Scientist: The surface this minibinder covers is mostly helical, with hydrophobic patches and an exposed strand edge. It belongs to the sigma-54 interaction domain of Aliivibrio fischeri NorR, the anaerobic nitric oxide reductase transcription regulator.

The target is: MIGESLAMQELQANINAVANTELSVLITGETGVGKELVASALHQRSTRAQQNLVYLNCAALPESVAESELFGHVKGAFTGAISNRKGKFESADNGTLFLDEIGELSLALQAKLLRVLQYGDIQRIGDDNHIKVNTRIIAATNKTLSDEVKNGDFRADLYHRLSVFPIFVPPLRDRGNDVTLLVGYFAEKSRIKLAATSIRITPEAITLLNDYSWPGNIRELEHVISRAAV

The starting 73-residue binder is: QSFLGNMTYKDLDEFFAQFNVDISAKGGKVRIVGIRKSDPSEFYDETLDYDSVEDFREKLASLLFMFVFLLLN

Predicted starting complex, target first:
Amino acid sequence: MIGESLAMQELQANINAVANTELSVLITGETGVGKELVASALHQRSTRAQQNLVYLNCAALPESVAESELFGHVKGAFTGAISNRKGKFESADNGTLFLDEIGELSLALQAKLLRVLQYGDIQRIGDDNHIKVNTRIIAATNKTLSDEVKNGDFRADLYHRLSVFPIFVPPLRDRGNDVTLLVGYFAEKSRIKLAATSIRITPEAITLLNDYSWPGNIRELEHVISRAAV
Amino acid sequence: QSFLGNMTYKDLDEFFAQFNVDISAKGGKVRIVGIRKSDPSEFYDETLDYDSVEDFREKLASLLFMFVFLLLN
Repeated sequence: MIGESLAMQELQANINAVANTELSVLITGETGVGKELVASALHQRSTRAQQNLVYLNCAALPESVAESELFGHVKGAFTGAISNRKGKFESADNGTLFLDEIGELSLALQAKLLRVLQYGDIQRIGDDNHIKVNTRIIAATNKTLSDEVKNGDFRADLYHRLSVFPIFVPPLRDRGNDVTLLVGYFAEKSRIKLAATSIRITPEAITLLNDYSWPGNIRELEHVISRAAV
Repeated sequence: QSFLGNMTYKDLDEFFAQFNVDISAKGGKVRIVGIRKSDPSEFYDETLDYDSVEDFREKLASLLFMFVFLLLN
């Protein structure tokens, strides 16, 4: 059984199947598996590739800040609102909005997000006017959202709207680890003294990548590769 | 010559022909920055934590494999 090769082939097939559609995508997988890269690939292979890809990490901000980041605000909407501000939905209009760690979004903001998915409009904080947006949503989470729904921490209706096309990113351990290929490739580049002008590797990274059998090659590789960087 | 998955030295050569790449390690984090040469506004920046030399190598390989697999094709 070639699970790691199959798992990555399935990932590629899923990306290709949905990228050129208008469907919302829910990317699932453990923390640190490259869900942001999948979102970038989805956007670049879509009809919106020339439009903005806008990013928000839902876990990085307190709720009130996250609301203002998503929906924007008008001057005077709250203490500290000294000017009008566009939200991420407006910045991603006709483009793509990637919502990372969607499971961290408060129930109140989940309700607002659902409205955008259903009706295609938003309101800035402090403003009664509706703004039409045409924003494709790609969401990512390391949580099992069906469990979060059972626990009352995630809205069932939002979950079903987001999970129209789920994409699972396999964990690093299941991908057919290419460590031997990686080590051999950079060893070969060092031994041949090729001008790898496209690659910059810092000294700390070279040390971790190479073993002690590369002492002279490490310095040559670093010198050649570092020239490719600014 | 040992290859894992679908990646080869040719795939890596082709990827580095299309992208300028910065690989760094600092503070227990591995980072790859990739910038497409033909369109520098196409820019990728991925960071993972690592806790050993072996873990660093595995995570760097995984990130680079994802870059090649998703962005080259």

Colleague: Every structure and binding outcome here is computed, not measured. Each mutant is compared with the incumbent, the best design so far.

Scientist: What does the binder substitution F69L do?

Colleague: It is predicted to boost binding greatly and becomes the incumbent. In the binder's second helix, leucine keeps phenylalanine's contacts with target M8 and Q12 and adds L11. The pose shifts, suggesting that the smaller side chain lets the helix settle better.

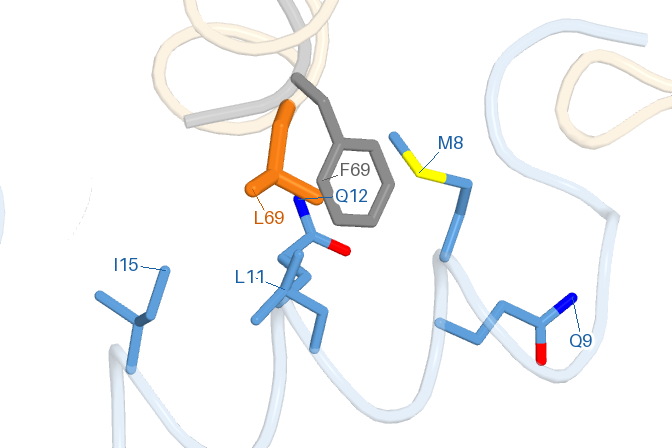
F69L beside target M8, L11 and Q12, with the old side chain gray, the new orange and target residues blue. The close-ups each come from a single predicted structure, whose polar contacts are dashed; a bond that most other predictions lack is treated as absent in the text.

Scientist: How about F3H with V21R?

Colleague: That mutant comes out far behind in the prediction, with no reliable placement. Binder loop residue F3 had rested against target A7, M8, P170 and R175, and binder strand residue V21 against target I199. Polar replacements may spoil either patch.

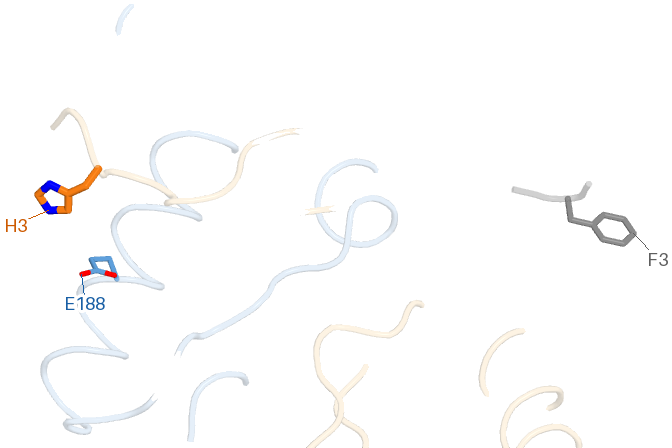
F3H with target E188, the old binder overlaid on the new pose.

Scientist: And S2Q with L70F?

Colleague: The pair is predicted to diminish binding. Binder position 2 trades a hydrogen bond to target D178 for contact with I2. In the second helix, F70 still meets target I15 and A41 but stops packing against R45. Either loss could matter.

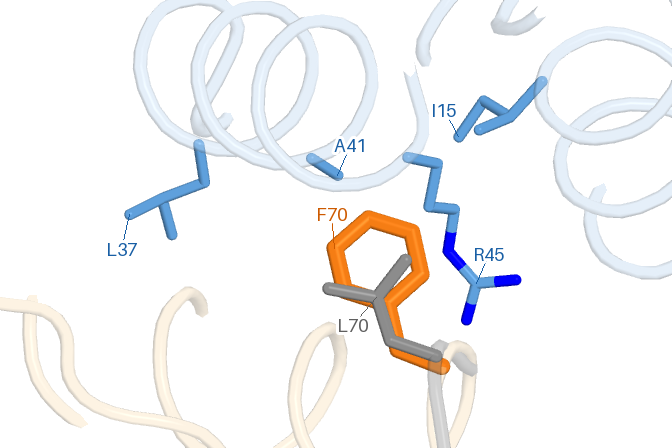
L70F beside target I15, A41 and R45.

Scientist: What happens with F3N and N20Y?

Colleague: Predicted binding is about unchanged, so the incumbent stays. Asparagine gives up the ring's packing and only grazes target E4 and S5, while tyrosine in the first strand meets target S198 more fully. Gains may offset losses.

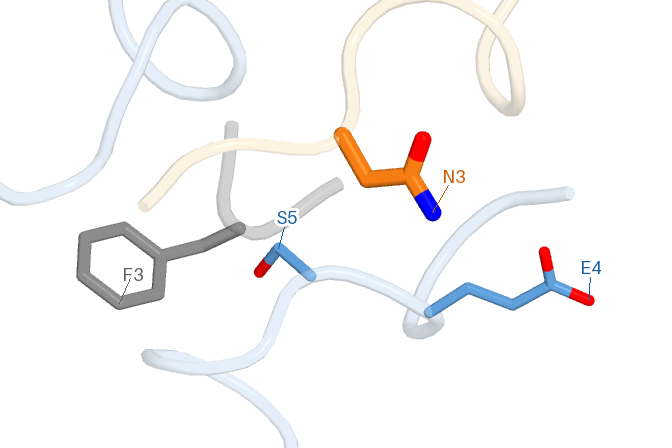
F3N with target E4 and S5, the old binder overlaid on the new pose.

Scientist: Suppose the substitutions are F3Y, V53Y and L72A?

Colleague: They come out roughly level in the prediction and are not kept. Binder Y3 retains much of the old packing, and Y53 in the second helix hydrogen-bonds to target D211. Near the binder's tail, A72 loses leucine's contact with target I2.

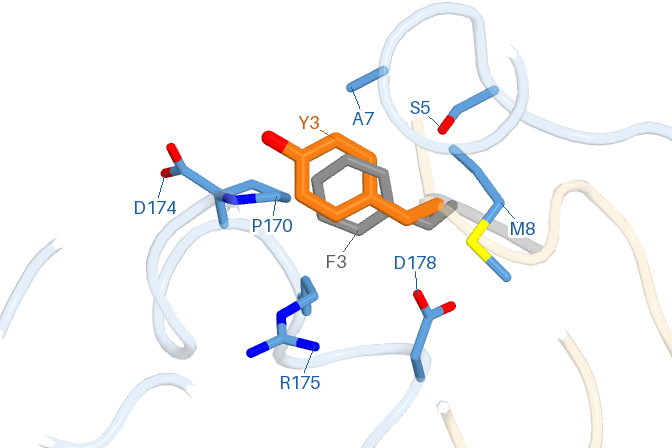
F3Y among target S5, A7, P170 and R175.

Scientist: What about F43K with M66F?

Colleague: This mutant comes out ahead in the prediction, and both substitutions carry forward. In the second helix, F66 keeps methionine's contacts with target L37 and V38 and reaches L11. The ring plausibly fills that hydrophobic patch better. Binder position 43 has no lasting target contact either way, though an indirect contribution remains possible.

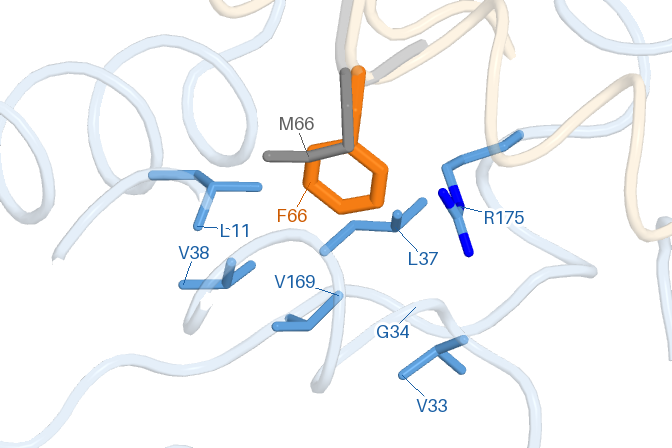
M66F beside target L11, L37 and V38.

Scientist: How do A25R, E46V and S62I fare?

Colleague: They are predicted to diminish binding sharply, leaving the pose uncertain. Binder A25 had fitted against target E204 and A205, binder E46 had hydrogen-bonded to target S40 and Q44, and binder S62 had skimmed target G32, L37 and L172. Crowding or lost hydrogen bonds could be responsible.

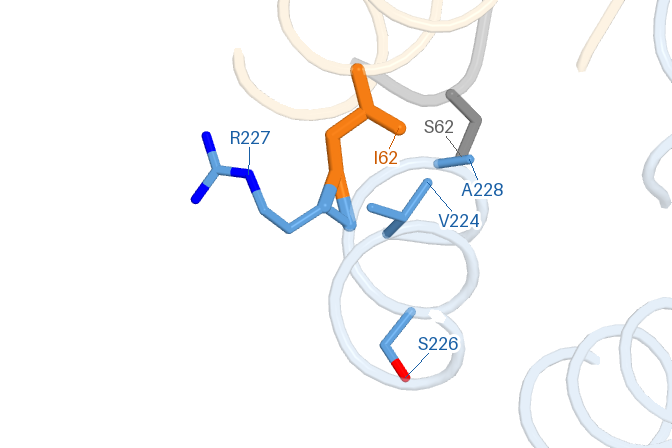
S62I with target V224, S226 and R227, the old binder overlaid on the new pose.

Scientist: And R57L, E58D and F66W, all in the second helix?

Colleague: The prediction puts them far behind, without a dependable pose. Binder R57 had leaned on target Y212, while binder E58 had no steady partner. Tryptophan may overfill the patch at target L11, L37 and V38, or aspartate may weaken the helix, but no substitution is isolated.

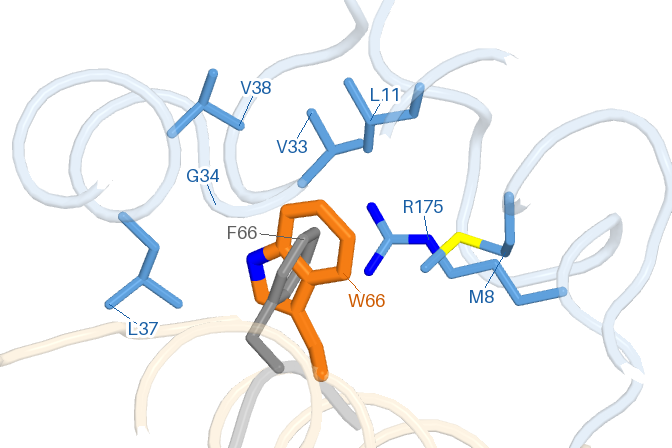
F66W among target L11, L37 and V38.

Scientist: What comes of L63M with L71F?

Colleague: Together they are predicted to boost binding, giving a new incumbent. These second-helix positions keep their partners: 63 lies against target L37, and 71 brushes target R45. Binder R57 gains a hydrogen bond to target D211's backbone, but the local contacts don't explain the improvement.

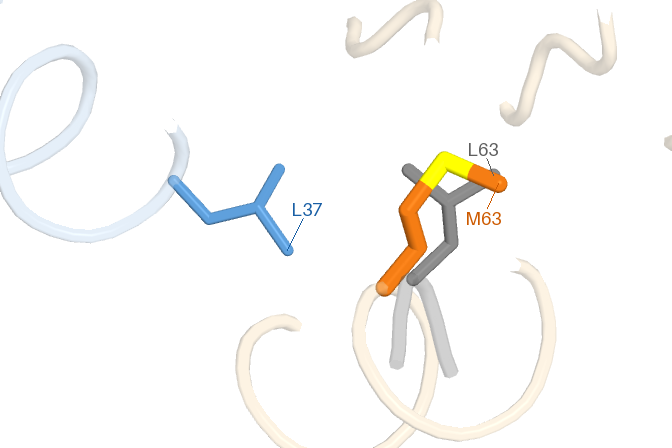
L63M beside target L37.

Scientist: How does N20T with V53D compare?

Colleague: It comes out behind in the prediction. Binder position 20 still only grazes target S198. Binder D53 meets target L208 but brings a negative charge near D211, so repulsion is a plausible cause. Binder S2 and F3 also lose some contacts.

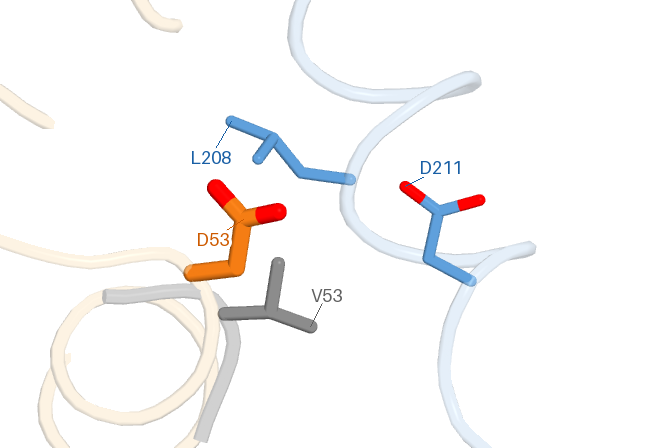
V53D beside target L208 and D211.

Scientist: What about I23Q and F65Y?

Colleague: This pair is predicted to diminish binding greatly, and no trustworthy pose emerges. Binder I23 had paired its backbone with target R200 and T202 while its side chain met F186 and I201. Binder F65 had rested on target M8 and R175. Both substitutions add polar groups that may be costly to bury.

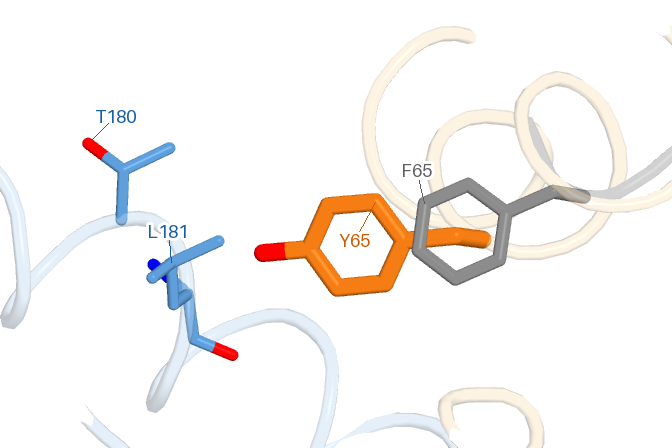
F65Y with target T180 and L181, the old binder overlaid on the new pose.

Scientist: And S62D, M63L and L72A?

Colleague: That mutant comes out behind in the prediction. Binder D62 turns serine's glancing contacts into a salt bridge with target R175, and binder L63 still meets target L37. Binder A72 exchanges packing against target I2 for a backbone hydrogen bond to Q12. These contacts don't readily explain the decline.

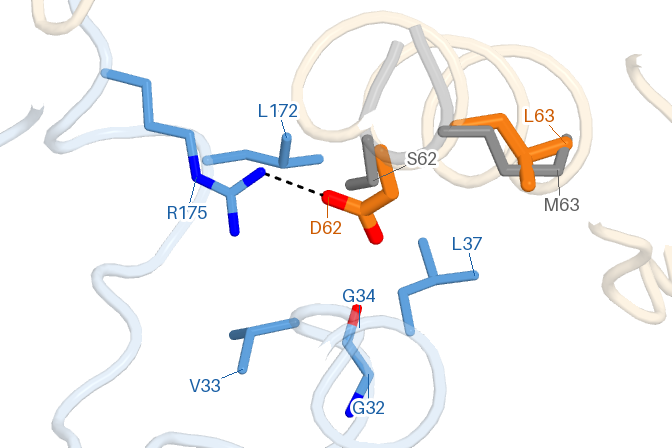
S62D and M63L beside target L37, L172 and R175.

Scientist: What about V53A, S62D and L72A?

Colleague: This combination is predicted to boost binding and becomes the incumbent. The bonds to target R175 and Q12 form again, and binder A53, like valine, touches target D211. Since the preceding mutant shares D62 and A72, the difference between them lies in keeping M63, gaining A53, or both. The salt bridge's own contribution remains unclear.

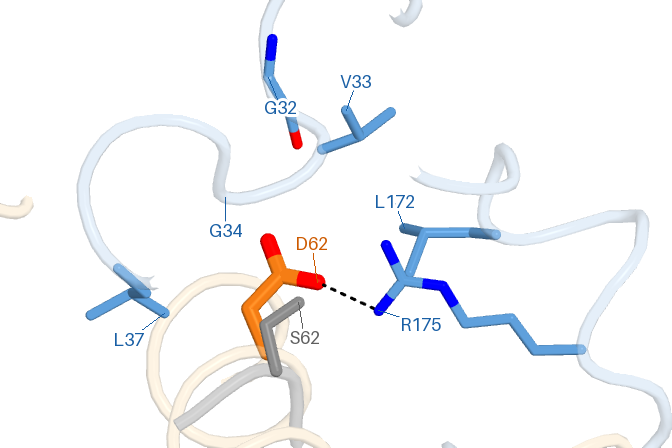
S62D beside target G32, L172 and R175.

Scientist: What do D11S and F56Y do?

Colleague: They leave predicted binding about where it is, and the incumbent stands. In the first helix, S11 keeps aspartate's contact with target I2. Binder Y56 retains target A205 and L208 but loses L209, apparently a tolerable change in this pairing.

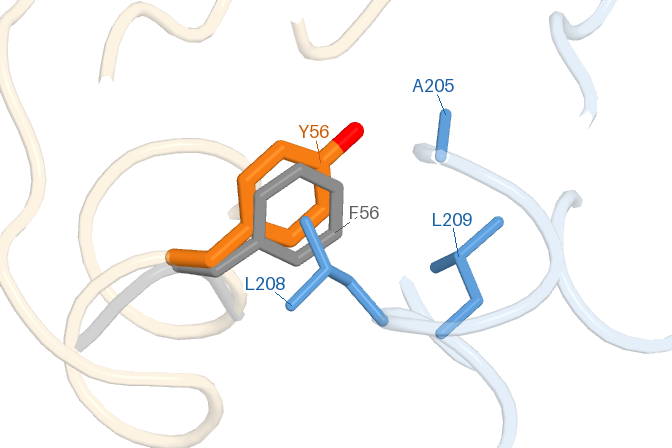
F56Y beside target A205, L208 and L209.

Scientist: Which design is best overall?

Colleague: The one carrying F43K, V53A, S62D, L63M, M66F, F69L, L71F and L72A. It comes out far ahead of the start in the prediction, with a confidently modelled interface.

Its sequence is: QSFLGNMTYKDLDEFFAQFNVDISAKGGKVRIVGIRKSDPSEKYDETLDYDSAEDFREKLADMLFFFVLLFAN

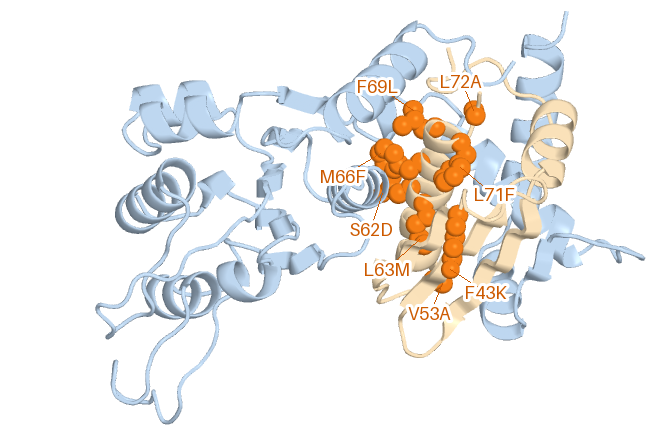
The whole final complex, with the target pale blue, the binder pale orange and side chains that differ from the start as orange spheres.

Scientist: So what does this target want from a binder?

Colleague: The predictions favor well-sized hydrophobic side chains along the second helix: leucine at 69 against target M8 and L11 and, on evidence from combined substitutions, phenylalanine at 66 and methionine at 63 against target L37, with leucine at 70 against I15 and A41. Aspartate fits at binder 62 opposite target R175, as does a small neutral residue at binder 53 beside target D211.

The modelled interface also rests on binder V21 and I23, which pair with the target's strand and cover target F186. Binder Y9, L12 and F16 surround target Y185, and the binder's opening loop hydrogen-bonds to target D178.

The predictions lean against polar replacements at binder 21, 23 and 65, negative charge at 53, bulk at 25 and 62, tryptophan at 66, and hydrophobic replacements for E46 and R57. Each warning is tentative, because those substitutions all appear alongside others.